The target was the bacterial ascorbate-specific phosphotransferase enzyme IIB component: MKIMAVCGSGLGSSFMMEMNIKKVLAKLGVEAEVSHTDLSSVVADDADLFVMAKDIAASSNVPKEKLIVVKNIVGLAEFEEKLTAYFNQ

The starting design was a helical minibinder of 93 residues: SRLRNLQKMLEIADKAVRYIEAGIDALEPVREMVKRKLANAPQPQVDEFWQIAEQILKLKVKEEKLDYARAYRGHLKMLVEEQKARDAAANSQ

Co-folded model of the target and the binder:
């Protein structure tokens, strides 16, 4: 399984989200390939799951079933909540 | 230039880490540094930088705040080195 974090300007928001995703997956015991990219490079078939901030998600063509939207890019709580919900469905 | 702006962002991030290590509330000092040092940088880049910095500096637990601040400083250092290499390659062509 491949998960991608997506940012808009390349100044590190996708890096921060990738770091958070990796920490949460370790807590959940889930194995997945995690990477990051910017919005201009996103191809929906390049990953099984995309994680984006709300403003980036609004500009994205990624199907809703492949998308997790976060409000905060720093801090683990929202990532833990949303990834746990995703993997428990 | 992009390199110069990245170097300014790295300088700000480094000072923020030092403030956090010293137990000093860095939110307003960093806000002022962004206004002063990044006044002429492209606004989307300034906005992303500030969004990350603000979210880090508003964390309540010092150890978590420091972990994120150090990680972001390291990432900015990598971006600076990548841009130096890109600029050097462009000058060689």
């Amino acid at each position: 399984m491949k998960i991608m974090a997506v940012c808009g300007s390349g100044l590190g928001s996708s890096f921060m989200m990738e770091m958070n995703i990796k920490k949460v997956l370790a807590k959940l015991g889930v194995e997945a390939e995690v990477s990051h990219t910017d919005l201009s490079s996103v191809v929906a078939d390049d990953a099984d799951l995309f994680v984006m901030a709300k403003d980036i998600a609004a500009s994205s063509n990624v199907p809703k079933e492949k998308l997790i939207v976060v409000k905060n890019i720093v801090g683990l709580a929202e990532f833990e909540e949303k990834l746990t919900a995703y993997f428990n469905q | 230039s992009r390199l110069r702006n990245l170097q300014k962002m790295l300088e700000i991030a480094d000072k923020a880490v030092r403030y956090i290590e010293a137990g000093i509330d860095a939110l307003e000092p960093v806000r002022e540094m962004v206004k002063r040092k990044l006044a002429n940088a492209p606004q989307p880049q300034v906005d992303e930088f500030w969004q990350i910095a603000e979210q880090i500096l508003k964390l309540k637990v010092k150890e978590e705040k420091l972990d994120y601040a150090r990680a972001y400083r390291g990432h900015l250092k990598m971006l600076v080195e990548e841009q130096k290499a890109r600029d050097a390659a462009a000058n060689s062509q």

The site comprised the target's Gly8 to Gly12 loop, with Leu11 in it, the following helix bearing Ser13, Phe15, Met16, Met19, Asn20 and Lys23, and a second loop from Lys71 to Gly75. The binder faced it mainly with helices 3 and 4. Every structure and outcome here reflects a computed prediction of the interface, not a laboratory measurement. Each trial mutated the baseline, meaning the best design so far, and was judged against it.

Trial 1 made K35R, and the predicted effect on binding was neutral. Position 35 lay on binder helix 2, where neither lysine nor arginine kept up any contact with the target. Exchanging one positive side chain for another there gave no advantage, and the baseline stood.

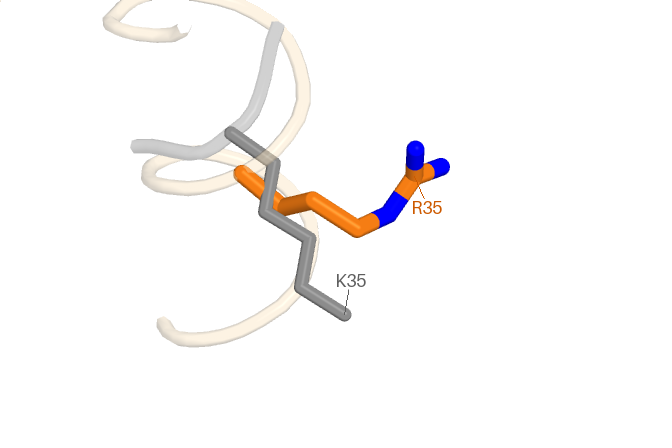
K35R, with the old side chain in gray and the new in orange; target residues, blue in the close-ups, are too distant to appear here. These views use one predicted model apiece and draw its polar contacts as dashes; some don't hold up in repeat predictions, and the text doesn't count them.

Trial 2 combined Q55H, L59H and A71K, and the binder was predicted to bind far less readily. In the baseline, Gln55 on helix 3 hydrogen-bonded to the backbone of target Ile73 and Val74, the loop residue Leu59 rested on target Val74, and Ala71 on helix 4 met target Met19. The variant could not be placed reliably on the target. Disturbed hydrogen bonds or a charge beside methionine might have been responsible, but neither was tested alone. The set was discarded.

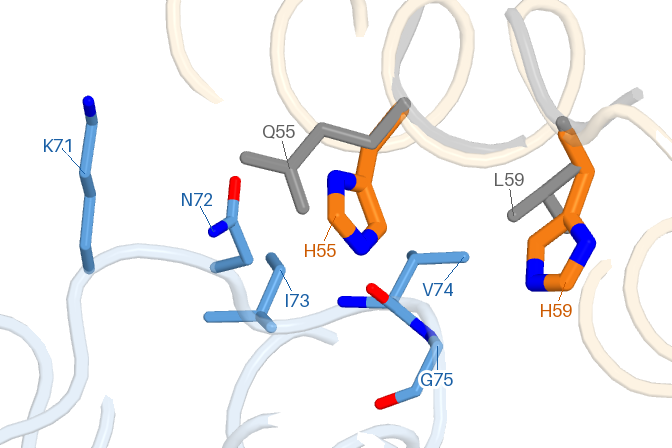
Q55H and L59H, overlaid on the baseline pose beside target Lys71 to Gly75.

Trial 3 swapped in R2K and E48L, leaving a much weaker predicted binder. Arg2 on binder helix 1 had only grazed the target. Glu48 on helix 3, however, had hydrogen-bonded to the target backbone from Ser9 through Ser13 and to the Ser13 side chain. Leucine still touched target Ser9 and Leu11 but could make none of those bonds, and binder Gln51 and Ile52 lost contact with target Ile73. Removing the glutamate was the likelier cause, and neither mutation was kept.

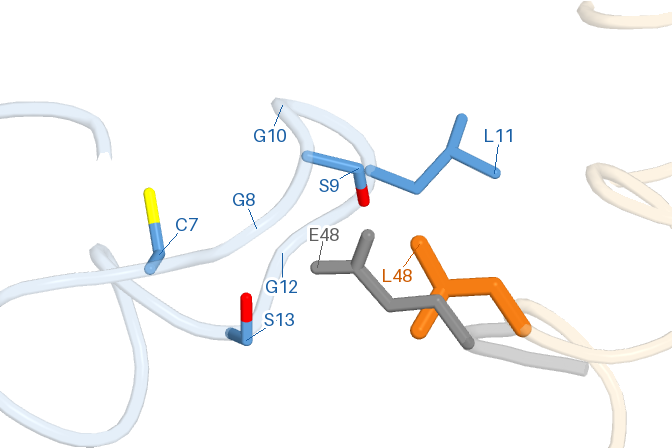
E48L beside target Cys7 to Ser13.

Trial 4 introduced E64N, with which the binder was expected to track the baseline closely. Glu64 on helix 4 had brushed target Gly75, and the shorter, neutral asparagine made no lasting contact. This peripheral position seemed to contribute little, and the baseline was unchanged.

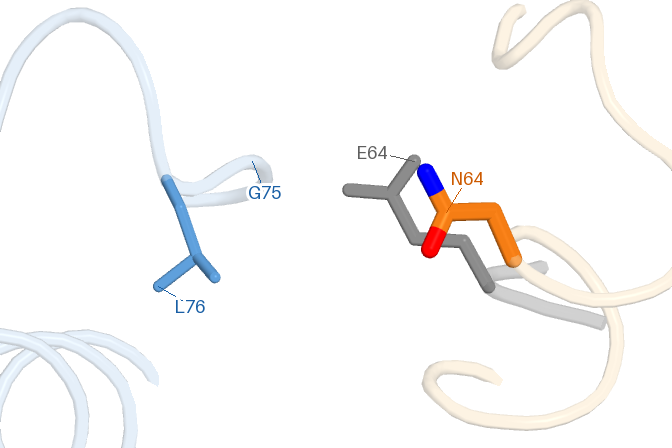
E64N near target Gly75 and Leu76.

Trial 5 made I52V, Y68F and L76R, and predicted affinity fell sharply. Binder Ile52 had packed against target Gly12, Ser13 and Ile73, while Leu76 had skimmed target Leu11. Tyr68 on helix 4 had spanned target Met16, Met19 and Val74, hydrogen-bonding to Asn20 and the Gly75 backbone. Phenylalanine lacks the hydroxyl for such bonds, which offered one explanation, and a new charge near Leu11 offered another. No dependable pose emerged, and the variant was dropped.

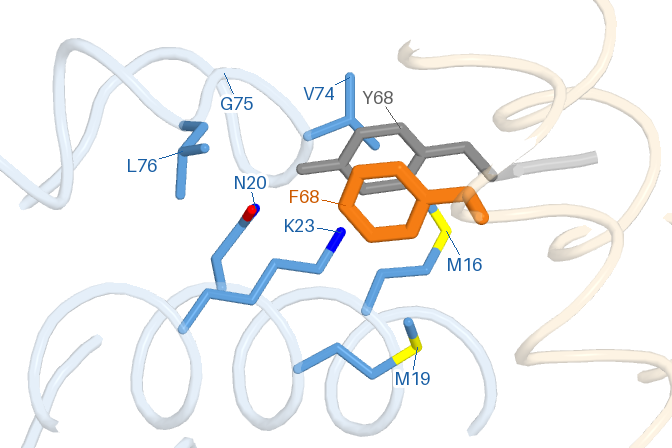
Y68F among target Met16, Met19, Asn20, Val74 and Gly75.

Trial 6 paired L6F with Q51A, which probably loosened binding, according to the prediction. On binder helix 1, Phe6 packed against target Leu11, which leucine had scarcely reached. On helix 3, alanine gave up the contact of Gln51 with target Ile73. That loss may have outweighed the gain, or the larger ring may have fitted poorly. Neither mutation was carried forward.

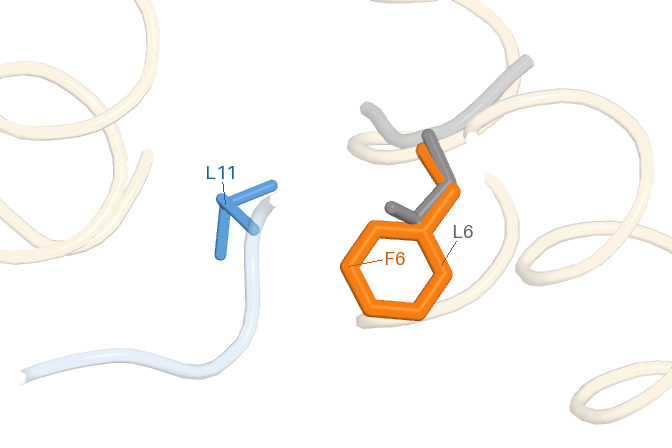
L6F next to target Leu11.

Trial 7 made E48K alone, and the computed effect was strongly unfavorable for binding. Binder Lys48 touched target Leu11 but formed none of the glutamate's hydrogen bonds, and binder Gln51 lost target Ile73. A glycine-rich loop leading into a helix often points its backbone NH groups inward, forming a cradle for an anion. Such a cradle would suit a carboxylate and offer nothing to lysine or the earlier leucine. Glu48 stayed.

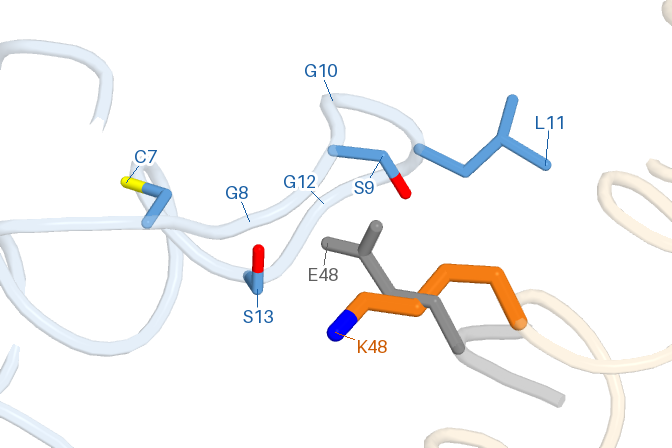
E48K at the target segment from Cys7 to Ser13.

Trial 8 carried Y68L and Y72A, and the binder was modelled as binding far less readily. Both tyrosines projected from helix 4. Tyr68 had linked the target's helix to its second loop, while Tyr72 had lain against target Leu11 and Met16 and hydrogen-bonded to the Leu11 backbone. Losing both rings and both hydroxyls plausibly explained why no convincing pose was found. The baseline was retained.

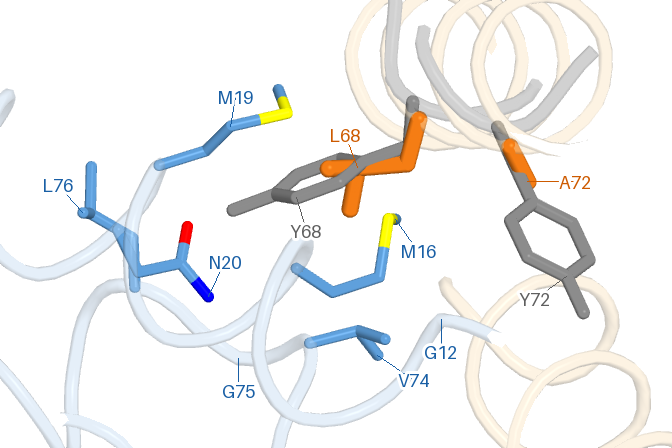
Y68L and Y72A facing target Gly12, Met16, Met19, Asn20, Val74 and Gly75.

Trial 9 brought in R4S, A39P and Y72L, giving a much weaker binder in the prediction. Binder positions 4, on helix 1, and 39, in a loop, had no steady hold on the target before or after. Leu72 kept target Met16 but lost both the packing and the hydrogen bond with Leu11. Binder His75 picked up a bond to that backbone, while Gln51 lost target Ile73. The missing tyrosine was the most direct explanation, although proline could also have affected the fold. All were set aside.

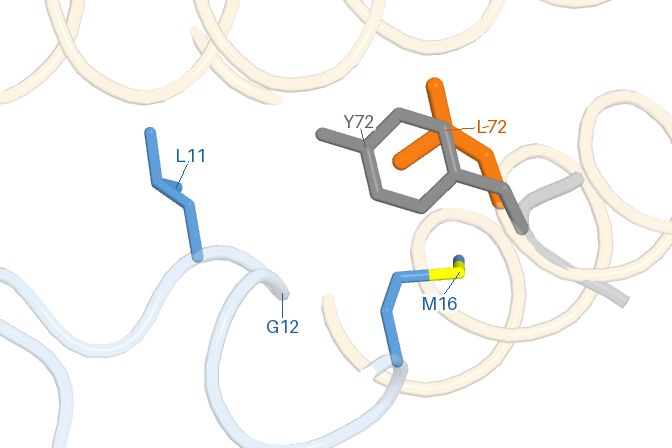
Y72L with target Leu11, Gly12 and Met16.

Trial 10 included E48R, L59K and L79A, and the binder was expected to underperform the baseline badly. Arginine reversed the charge at binder position 48, lysine put a charge where Leu59 had met target Val74, and alanine shortened a helix 4 side chain that had reached target Leu11. The variant had no reliable pose and was rejected. Judging from E48K, the charge reversal alone might have sufficed.

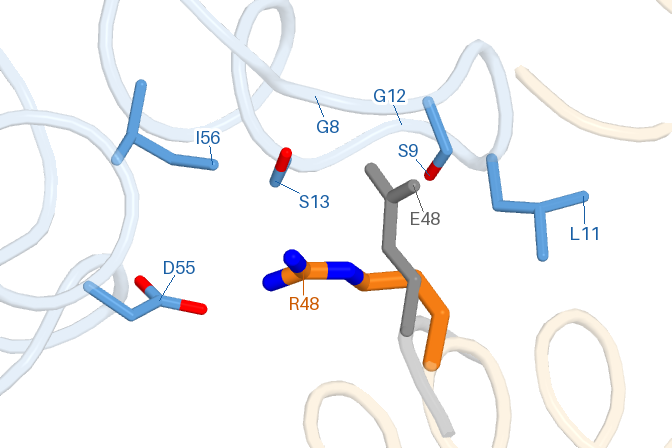
E48R near target Gly8, Ser9, Leu11, Gly12, Ser13, Asp55 and Ile56.

Trial 11 made I52V, H75F and E82Q, and predicted affinity went up. Val52 on binder helix 3 kept target Ser13 and Ile73 and exchanged Gly12 for Met16. On helix 4, His75 had touched target Phe15, whereas Phe75 also covered Leu11 and Gly12. Binder position 82 stayed off the interface, and Leu79 lost target Leu11. A nonpolar ring plausibly suited this greasy patch better than histidine, though no mutation was isolated. All three entered the baseline, including I52V, which had been dropped with its companions in trial 5.

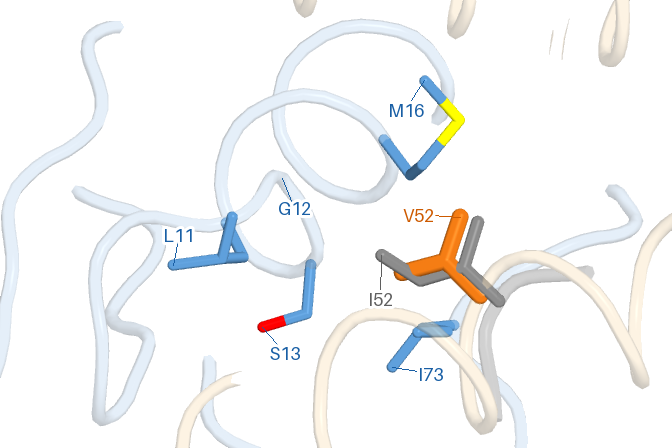
I52V among target Leu11, Gly12, Ser13, Met16 and Ile73.

Trial 12 combined E48Q, Y72M and L76W, which left the binder holding far less tightly in the prediction. No trustworthy pose remained. Glutamine kept the shape of binder Glu48 without its charge, methionine could not reproduce the bond from Tyr72 to the target Leu11 backbone, and tryptophan added bulk at the edge of the interface. The result fitted a need for an anion at position 48 without proving it, and the baseline stood.

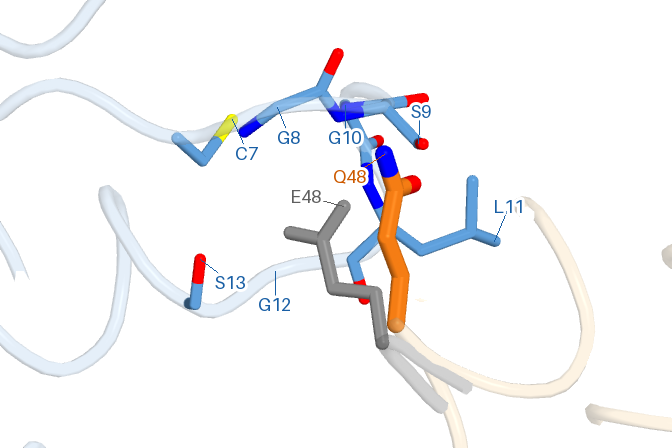
E48Q, overlaid on the baseline pose at target Cys7 to Ser13.

Trial 13 made E64G, Y72S and F75M, with a strongly unfavorable predicted effect on binding. Binder helix 4 lost the rings that had covered target Leu11, Gly12, Phe15 and Met16, and gained a glycine, which tends to destabilize helices. The variant's placement was uncertain. Since position 64 had tolerated asparagine, the lost rings seemed the likelier cause. Nothing was kept.

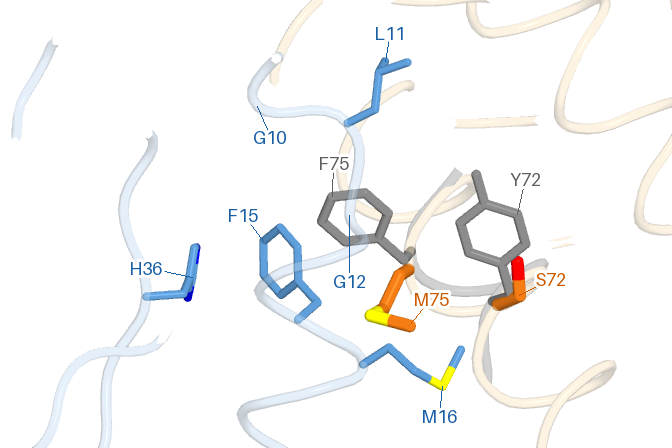
F75M and Y72S near target Gly10, Leu11, Gly12, Phe15, Met16 and His36.

Trial 14 introduced M9F, and the binder was predicted to bind more readily. On helix 1, both methionine and phenylalanine lay against target Leu11, and in the variant binder Ile56 also made firmer contact with target Met16. The contacts explained little, but a stiffer, broader side chain may have covered the leucine better. Tested alone, M9F earned the credit and joined the baseline.

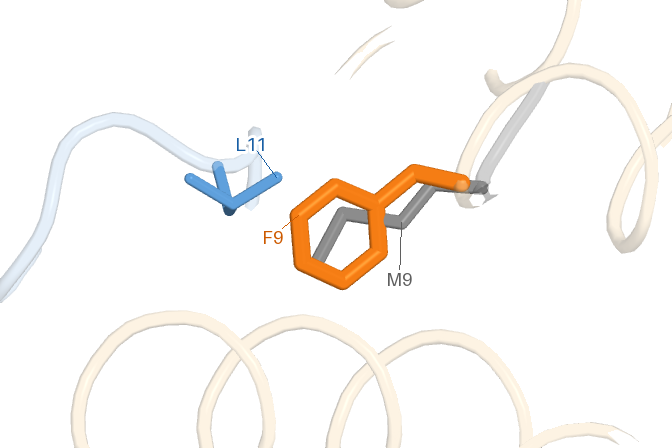
M9F beside target Leu11.

Trial 15 swapped in I56T and D67E, producing a stronger predicted binder. Thr56 on helix 3 only brushed target Met16 and Val74, where isoleucine had packed, while binder Val52 settled against Met16. On helix 4, Asp67 had made no lasting contact, but the longer Glu67 formed a salt bridge with target Lys23. That ion pair may have outweighed the lost packing, although the two effects were not separated. Both mutations were carried forward.

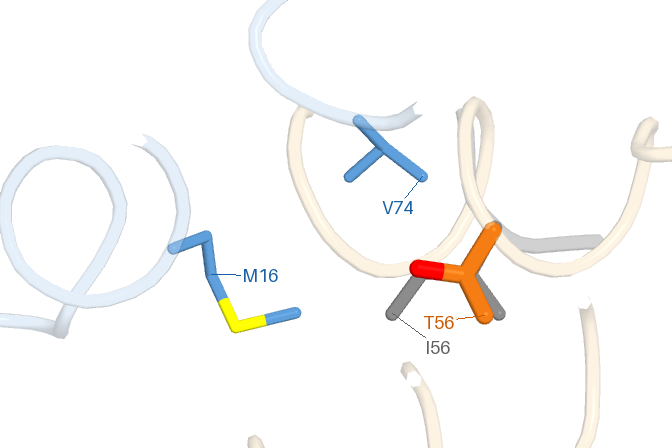
I56T beside target Met16 and Val74.

Trial 16 included E48H and L59F, and the binder was expected to fall far short of the baseline. Binder His48 retained a hydrogen bond to target Ser13 but none to the backbone. The bond from the binder's Pro44 backbone to target Ser9 also disappeared, as did the packing of Gln51 and Val52 against target Ile73 and Ser13, respectively. Binder Phe59 reached target Gly75 as well as Val74, and Leu79 regained target Leu11, but extra packing apparently could not replace the carboxylate. The pair was discarded.

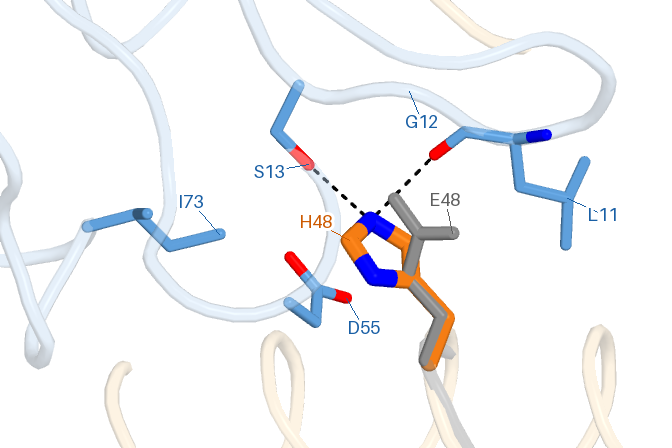
E48H, with the old binder overlaid on the new pose, near target Leu11, Gly12, Ser13, Asp55 and Ile73.

Trial 17 made E48P and L76F, and predicted affinity dropped steeply. Proline removed the binder's carboxylate and may have distorted helix 3, while phenylalanine enlarged a residue that had hardly reached target Leu11. No credible pose was obtained, and the baseline remained.

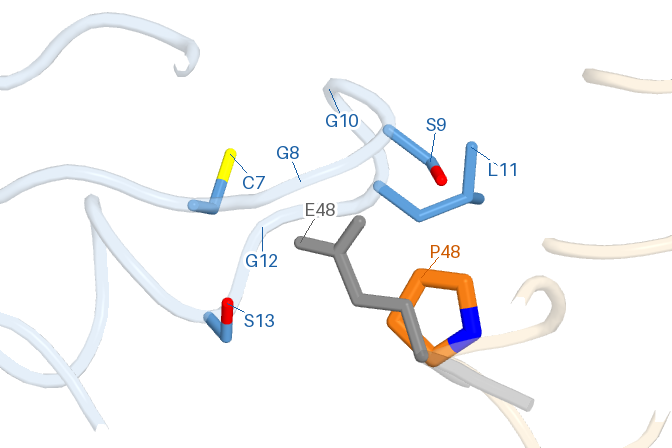
E48P, overlaid on the baseline pose beside target Cys7 to Ser13.

The best design came from trial 15 and carried M9F, I52V, I56T, D67E, H75F and E82Q. Its interface was modelled with confidence, and it was predicted to bind far better than the starting design.

Its sequence was: SRLRNLQKFLEIADKAVRYIEAGIDALEPVREMVKRKLANAPQPQVDEFWQVAEQTLKLKVKEEKLEYARAYRGFLKMLVEQQKARDAAANSQ

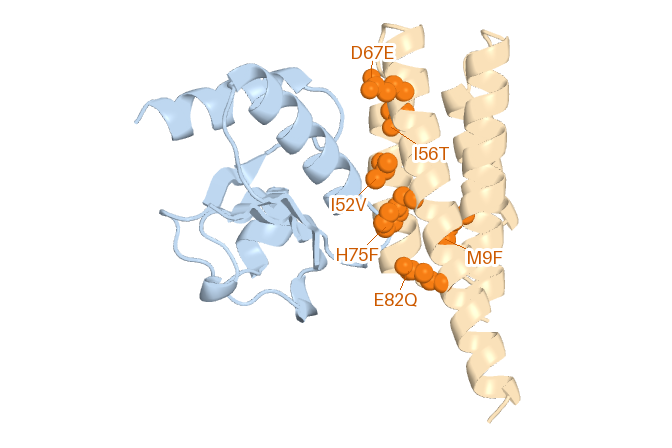
The final complex, with the target in pale blue, the binder in pale orange and the mutated side chains as orange spheres.

Above all, the predictions favored a glutamate at binder position 48, hydrogen-bonded into the target's Ser9 to Ser13 segment. Around it they favored nonpolar cover, with Phe9 on target Leu11, Phe75 across Leu11 and Phe15, and Val52 between Met16 and Ile73. The best design also kept Tyr68 and Tyr72, which combined packing with hydrogen bonds, along with Gln51, Gln55 and Leu59 against the target's second loop and a small Ala71 against target Met19. At the rim, it paired Glu67 with target Lys23.

The predictions argued against neutral or positive side chains at position 48 and, on the evidence of combined mutations only, against replacing either tyrosine or adding positive charge beside the target's nonpolar residues.